The starting design is a nanobody (VHH) of 113 residues, modelled against dephospho-CoA kinase from Bifidobacterium, the enzyme that completes coenzyme A synthesis. Every structure and every change in binding described here comes from computation, and none is measured at the bench.

Target sequence: MRIGLTGGIAAGKSTVAARLSELGALLIDYDALAHDVVRPGGVALPRIEVEFGSAVLNADGTLNRSWMADHVFGKDAQPDARARLDAIEHPLIYAEASLAEQLHPEARIIVHDVPLLAEVIDTIPFSFDHIITVEAPVCLRLERMTEERGMSLEQAEARIRHQSSEEERRAIADIVIDSVQPMARMMDQVNEVYQGFLAELDGAAA

Starting nanobody sequence: EVQLVESGGGVVQPGGSLRLSCVASRILINTDRMAWYRQTPGNQRDWLATIGGYDRTNYADSVKGRFTVSRDNAKNTVYLQMNSLRPEDTALYYCRDVKTSYWGQGTLVTVSS

Structure prediction before any mutation:
């Protein structure tokens, strides 16, 4: 059973992911995979160098993060720079996710933790049996980013603007977890959702 | 090829009801996430409702309580029951298979006196 997990920035997705892993799911963390493909010796680095030039690498062969910040993500970046990087990284991330599934044939429930799932739903090469989105009101998410994570309000608002809307995330999801509820109640909901997945598997196996 | 065909659109008075159907061919939609959208001229498509595995449903706030999405797996069909229709519900209504990103051609709903 393959599960997609997404949610609004600072909505509490990482807490839900951790609980699903604790309950026994194989968690495939797409942020970790994105870092892995560009680590020293990572499979993405040669392709990024071909696309953007040798300035993308430091003298030691590691990714030049300052250069990437200025020329791919910064205000002076070419309009298509992000899309060109994504076109290199996404296939490699998906290959790593597929390998993680193949290495764990015993896993009954596999959770793909994809922060930007709504943005890639049309192109991601996996079929999900269920999609969970974790949501909270924008005002609470801003509060969490500014008060708990130390962001300026301007930075937090920009992060929200760069992500899909709650409506877009709900449109692709069949399970919505509201993180404004007390932690214990949210964990009970995650437990119930997970038990529902196990019951579906046991019913299908009959 | 895969086709989604919407039907059941028409002209109805304010406060009236319509039931839209979306029939799938060449795919089984019994476990797919299926969604309804609508579009007015010059605007992007607005999401209305999603039905997922085990008939879990999720609605946009604008239609919650008035619209109901349902599925009949024996007929490979998804429905949108629209009640208490308003003039602002006038639009072209589409169904979508979220997994494959196939769209239907749309069915027109007009709410006017």
């Amino acid at each position: 059973m393959r599960i997609g997990l997404t949610g609004g920035i600072a909505a509490g997705k990482s807490t839900v992911a951790a609980r699903l892993s604790e309950l026994g799911a194989l968690l495939i963390d797409y942020d970790a995979l994105a870092h892995d493909v560009v680590r020293p010796g990572g499979v993405a680095l040669p392709r990024i160098e071909v696309e953007f030039g040798s300035a993308v690498l430091n003298a030691d062969g590691t990714l030049n993060r300052s250069w990437m910040a200025d020329h791919v993500f910064g205000k002076d970046a070419q309009p298509d720079a992000r899309a060109r990087l994504d076109a290199i990284e996404h296939p490699l991330i998906y290959a790593e996710a597929s390998l993680a599934e193949q290495l764990h044939p015993e896993a009954r429930i596999i959770v793909h933790d994809v922060p930007l799932l709504a943005e890639v739903i049309d192109t991601i090469p996996f079929s999900f049996d269920h999609i969970i989105t974790v949501e909270a009101p924008v005002c609470l998410r801003l509060e969490r980013m500014t008060e708990e994570r130390g962001m300026s309000l301007e930075q937090a608002e920009a992060r929200i603007r760069h992500q899909s809307s709650e409506e877009e995330r709900r449109a692709i999801a069949d399970i919505v977890i509201d993180s404004v509820q007390p932690m214990a109640r949210m964990m009970d909901q995650v437990n119930e959702v997970y038990q529902g997945f196990l019951a579906e598997l046991d019913g299908a196996a009959a | 090829e895969v086709q989604l065909v919407e039907s059941g659109g028409g002209v109805v008075q304010p406060g009236g009801s319509l039931r839209l159907s979306c029939v799938a061919s060449r795919i089984l939609i019994n476990t797919d996430r299926m969604a309804w959208y609508r579009q007015t001229p010059g605007n992007q498509r607005d999401w209305l409702a999603t039905i997922g595995g085990y008939d879990r449903t999720n609605y946009a706030d604008s239609v919650k309580g008035r619209f109901t999405v349902s599925r009949d797996n024996a007929k490979n069909t998804v429905y949108l029951q629209m009640n208490s229709l308003r003039p602002e519900d006038t639009a072209l209504y589409y169904c979508r298979d979220v997994k494959t990103s196939y769209w239907g051609q749309g069915t027109l709903v007009t709410v006017s006196s």

Residues are numbered sequentially along each chain, rather than by an antibody scheme.

The nanobody sits across a target helix carrying E167, R170, A171 and I172, and reaches the neighbouring strands and loops. Its framework residue W47 lies against that helix. In CDR2, T50 hydrogen bonds to the backbone of target A171, N58 and Y59 hydrogen bond to target R170, and Y54 and R56 reach target E200. R33 in CDR1 hydrogen bonds to the backbone of target F128 and I172, while CDR3 meets target D122, S127 and I172.

Each variant makes one edit to the nanobody and is compared with the working design, the best one so far.

## Variant 1: D32K

Q: Could D32K weaken the predicted interaction with the target?

A: Unlikely; it should strengthen it. Neither aspartate nor lysine at this CDR1 position holds a steady contact, but elsewhere T50 now rests against target A171, Y54 reaches target M1, and K99 hydrogen bonds to the backbone of target I121. A positive charge may suit a site rich in aspartates, though no direct contact explains the gain. D32K is carried forward.

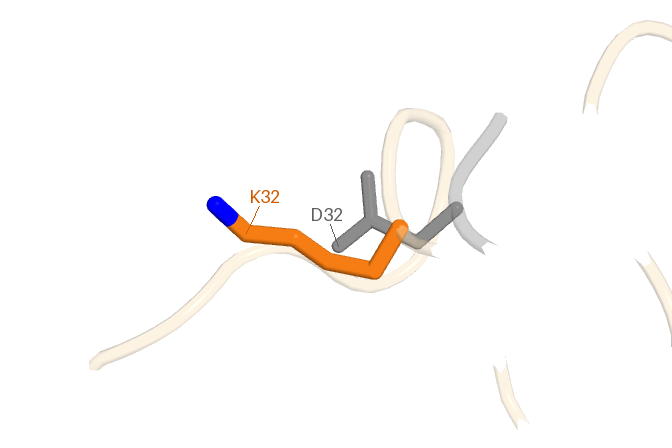
D32K is shown with the old side chain in gray and the new one in orange; target residues, blue in these close-ups, are too distant to be drawn here. Throughout, dashed lines are the polar contacts of just the one model drawn; only those that persist from model to model count as bonds in the text.

## Variant 2: G52K

Q: Is modelled binding impaired by G52K?

A: Yes, severely. G52 in CDR2 only grazes target D174, and with lysine there the nanobody has no reliable placement. An opposite charge beside D174 might look attractive, but there is probably no room for the side chain that carries it.

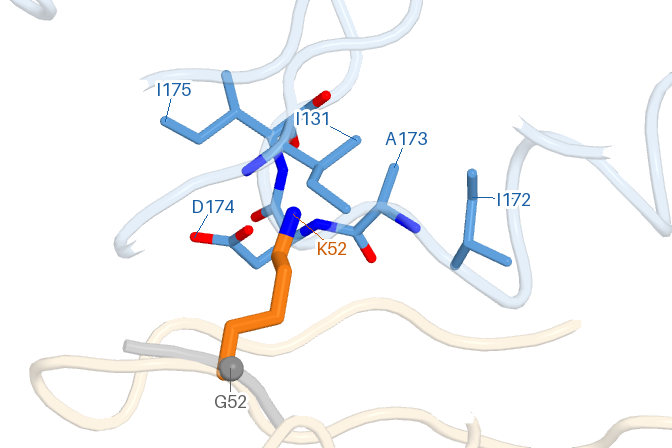
G52K is laid onto the earlier design's pose, beside target I131, I172, A173, D174 and I175.

## Variant 3: Y54D

Q: What is the predicted verdict on Y54D: tighter, looser or the same binding?

A: Much looser. Y54 in CDR2 lies against target M1, H130 and E200, whereas the aspartate variant cannot be positioned with confidence. The edit removes the ring and puts a negative charge near target E200 and D174, so repulsion is a plausible cause.

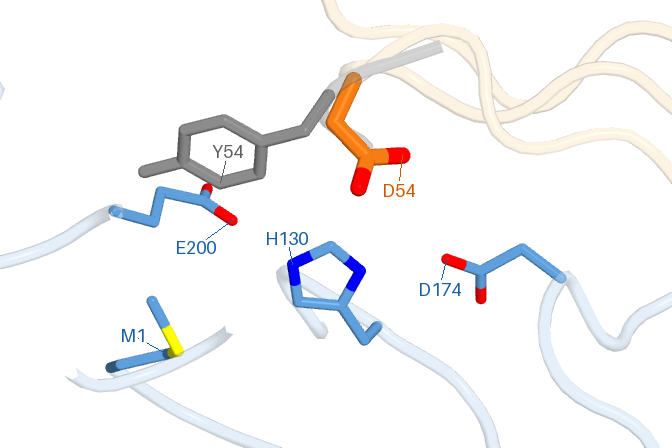
Y54D is shown with target M1, H130, D174 and E200.

## Variant 4: T50I

Q: Compared with the working design, does the T50I version have improved predicted binding?

A: No, it declines sharply. T50 nestles against target A171 and hydrogen bonds to its backbone; with isoleucine, the model finds no convincing arrangement. Isoleucine keeps threonine's branched shape but is larger and has no hydroxyl, so either crowding or the missing bond could be responsible.

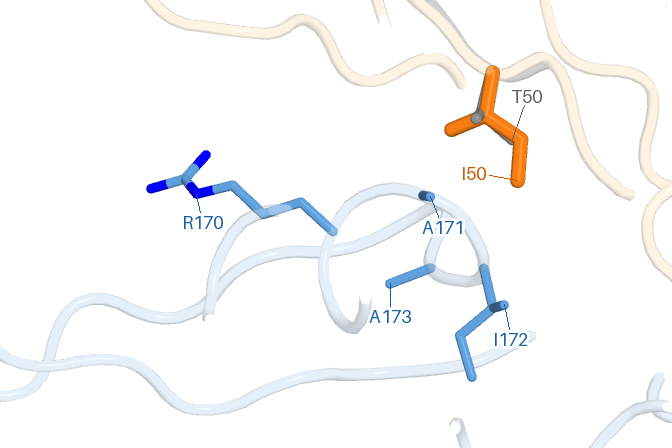
T50I is shown with target R170, A171, I172 and A173.

## Variant 5: R56K

Q: If R56K were the only difference from the working design, would computed binding remain the same?

A: No, it would fall steeply. R56 lies along target H130, D174 and I175, and the lysine variant has no dependable pose. Positive charge alone is evidently not enough. Lysine may lack the broad, flat, hydrogen-bonding end that arginine offers this surface.

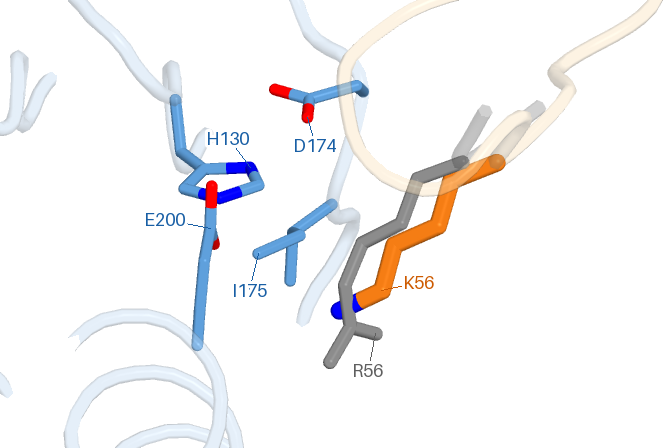
R56K is shown with target H130, D174, I175 and E200.

## Variant 6: T50Q

Q: Is T50Q expected to make the nanobody stick better?

A: No, predicted binding is far worse. Threonine's close fit against target A171 gives way to an uncertain placement. Glutamine can donate a hydrogen bond, but its longer side chain probably cannot deliver one at such short range.

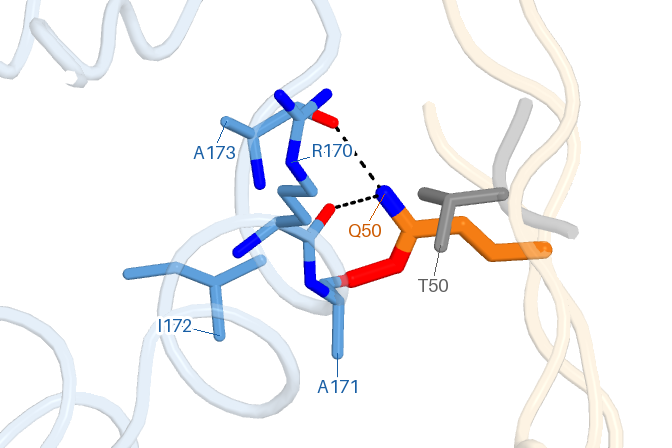
T50Q is shown with target R170, A171, I172 and A173.

## Variant 7: G52T

Q: Could G52T weaken the modelled interaction?

A: Yes, it likely weakens it greatly. Glycine just brushes target D174, and threonine, like lysine, leaves the complex without a trustworthy pose. Since a small neutral side chain also fails, the position seems to need glycine's lack of bulk or its backbone freedom.

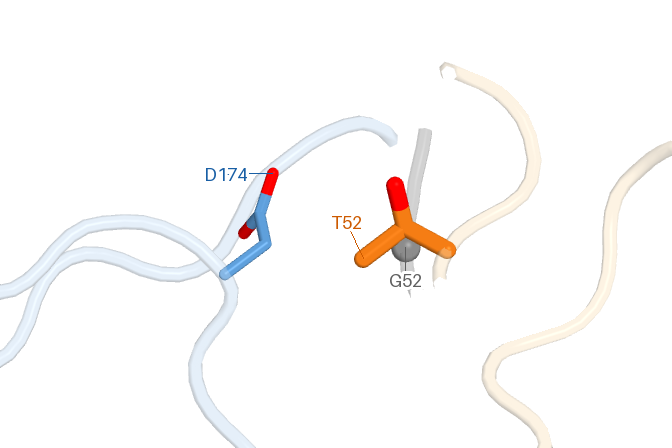
G52T is shown with target D174.

## Variant 8: R56F

Q: Is predicted binding impaired by R56F?

A: Yes, heavily. Arginine contacts target H130, D174 and I175, but no clear binding arrangement emerges with phenylalanine. The ring is flat but has no polar group, which may suit this partly charged patch poorly.

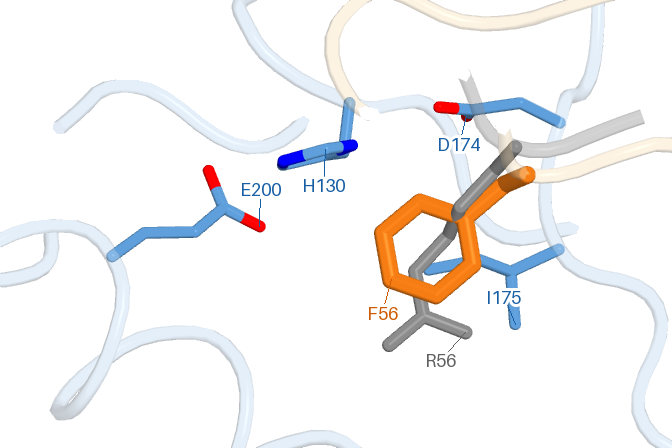
R56F is shown with target H130, D174, I175 and E200.

## Variant 9: R33H

Q: Does R33H give tighter, looser or the same binding in the prediction?

A: Tighter. R33 hydrogen bonds to the backbone of target F128 and I172, leans on I131 and I172, and forms a salt bridge with D174. Histidine gives up the backbone bonds and the salt bridge, instead fitting against target H130, I131 and D174 and hydrogen bonding to D174. A compact polar ring seems to suit this spot better than a long charged chain. R33H joins D32K in the working design.

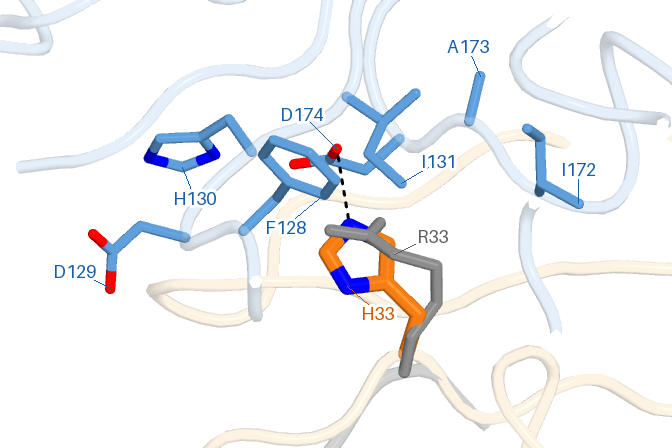
R33H is shown with target residues including F128, H130, I131, I172 and D174.

## Variant 10: Y54S

Q: Does the Y54S version improve on the working design's computed binding?

A: Yes, it is predicted to improve. Serine trades tyrosine's contacts with target M1, H130 and E200 for a hydrogen bond to E200. Elsewhere, K32 gains a salt bridge with target D129, N58 exchanges contact with target D174 for V176, and R56 loses a salt bridge with E200.

The ring is therefore dispensable, which points to charge as the likely trouble with Y54D. Y54S is carried forward.

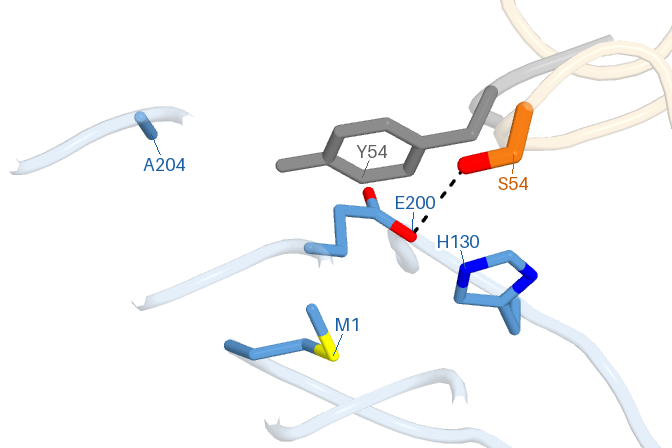
Y54S is shown with target M1, H130, E200 and A204.

## Variant 11: H33T

Q: With H33T as the only change, would predicted binding remain the same?

A: No, it would drop a long way. Histidine sits against target H130 and I131 and hydrogen bonds to D174, while threonine yields no credible placement. Arginine and histidine both reach these target residues' shared patch, and threonine is probably too short to do so.

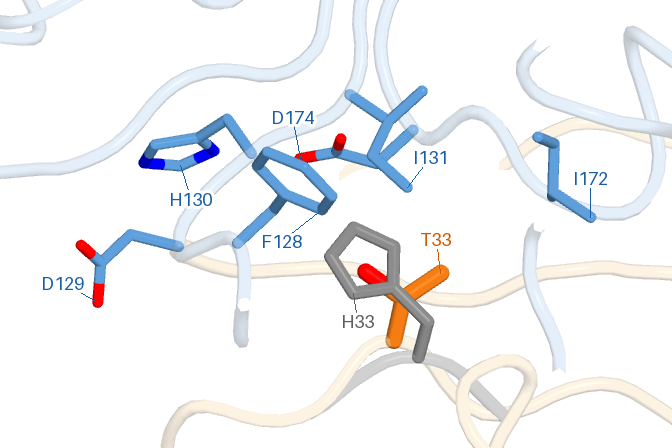
H33T is shown with target residues including H130, I131 and D174.

## Variant 12: T50W

Q: Does T50W make the nanobody stick better in the model?

A: No, it makes predicted binding much worse. Threonine fits closely against target A171, but with tryptophan the pose becomes unreliable. Every replacement tried here is larger than threonine and lacks its hydroxyl, suggesting a tight space that favors a short hydrogen-bond donor.

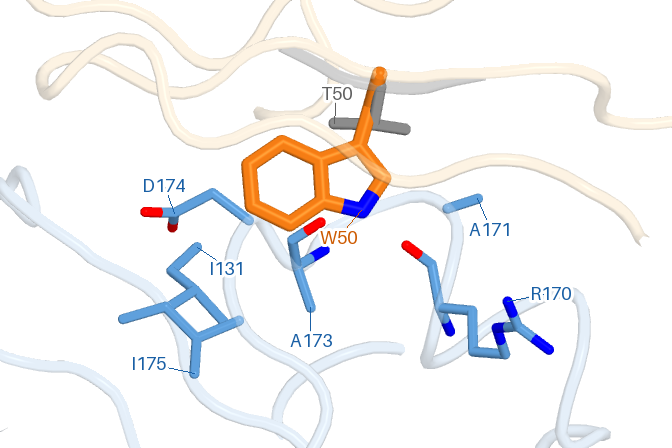
T50W is laid onto the earlier design's pose, beside target residues including R170, A171, A173 and D174.

## Variant 13: R56Y

Q: Could R56Y weaken the predicted interaction?

A: Unlikely; it should stay similar. Tyrosine keeps arginine's contacts with target D174 and I175 and adds H130, so a positive charge is not required. Arginine and tyrosine both combine a flat surface with a polar tip, whereas lysine and phenylalanine each offer only one of these. That may be the distinction, though tyrosine's hydroxyl shows no hydrogen bond to the target. The working design keeps R56.

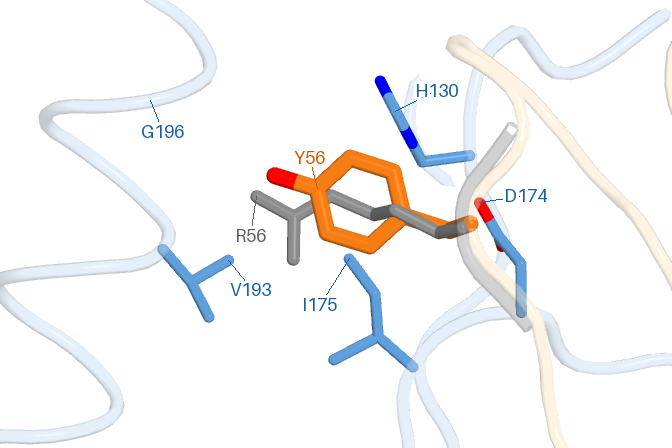
R56Y is shown with target H130, D174, I175, V193 and G196.

## Variant 14: S101D

Q: Is computed binding impaired by S101D?

A: Yes, it is impaired. S101 in CDR3 now makes only glancing contact with target D122, and aspartate brings a like charge close to it. The salt bridge between K32 and target D129 also disappears. Repulsion probably makes even this marginal position costly.

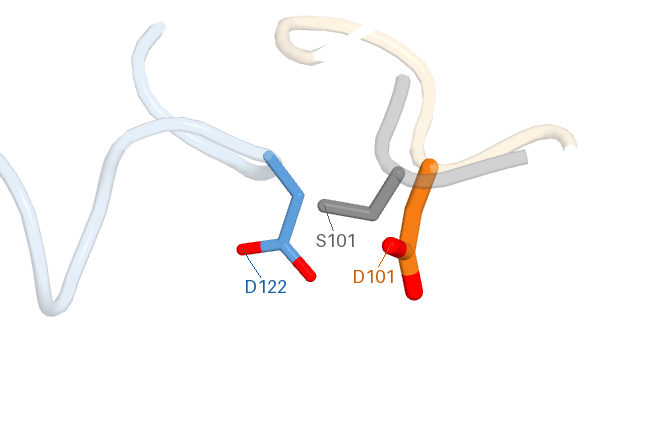
S101D is shown with target D122.

## Variant 15: G53N

Q: What is the predicted verdict on G53N: tighter, looser or the same?

A: Far looser. G53 in CDR2 skims target D129, H130 and D174. Asparagine presses against D129 and hydrogen bonds to its backbone, and K99 gains a bond to the backbone of target F126. However, K32 loses its salt bridge with D129, and W47 loses its backbone hydrogen bond to target E167. The added side chain may shift the nanobody, costing more than the new contacts repay.

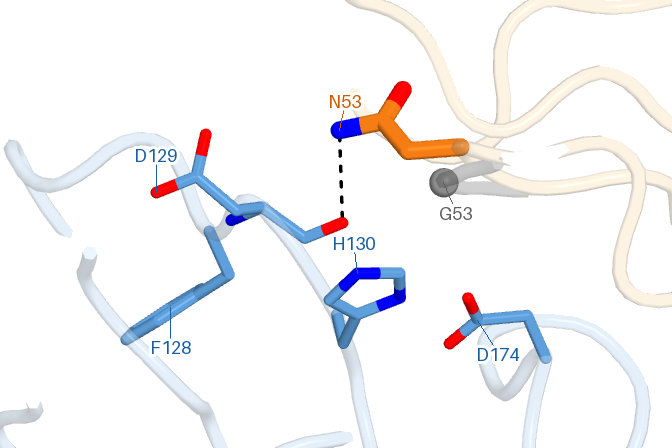
G53N is shown with target F128, D129, H130 and D174.

## The resulting design

The best design overall carries D32K, R33H and Y54S. It is predicted to bind far better than the starting nanobody, and its interface is modelled with confidence.

Final nanobody sequence: EVQLVESGGGVVQPGGSLRLSCVASRILINTKHMAWYRQTPGNQRDWLATIGGSDRTNYADSVKGRFTVSRDNAKNTVYLQMNSLRPEDTALYYCRDVKTSYWGQGTLVTVSS

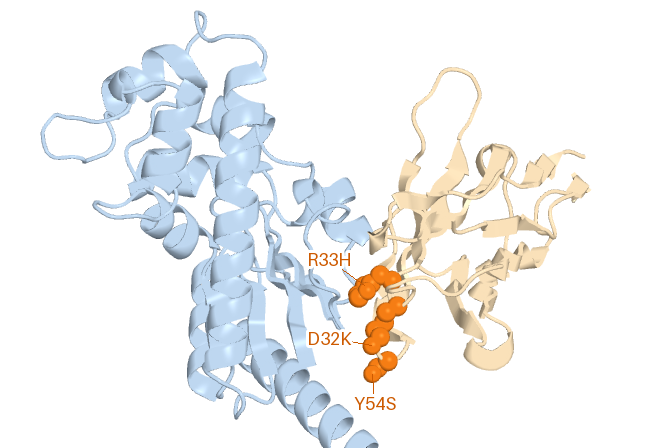
The whole final complex is shown with the target in pale blue, the nanobody in pale orange and the side chains that differ from the start as orange spheres.

## What this target wants

The predictions favor a close fit along the target's E167 to V176 stretch. Nanobody W47 lies against the helix, N58, Y59 and D61 engage target R170, and V98 touches I172, while K99 bonds to the backbone of target I121 and I124. These positions go unedited, so their preferences are untested.

Among the edited positions, the predictions favor threonine at 50 for the backbone of target A171, and glycine at 52 and 53. Position 33 does best with histidine, which both fits against the target and hydrogen bonds to D174. Position 56 accepts arginine or tyrosine over target D174 and I175. A small, neutral serine at 54 suits target E200, and lysine at 32 pairs with target D129 in the final model.

They disfavor acidic side chains at nanobody positions 32, 54 and 101, extra bulk at 50, 52 and 53, threonine at 33, and lysine or phenylalanine at 56.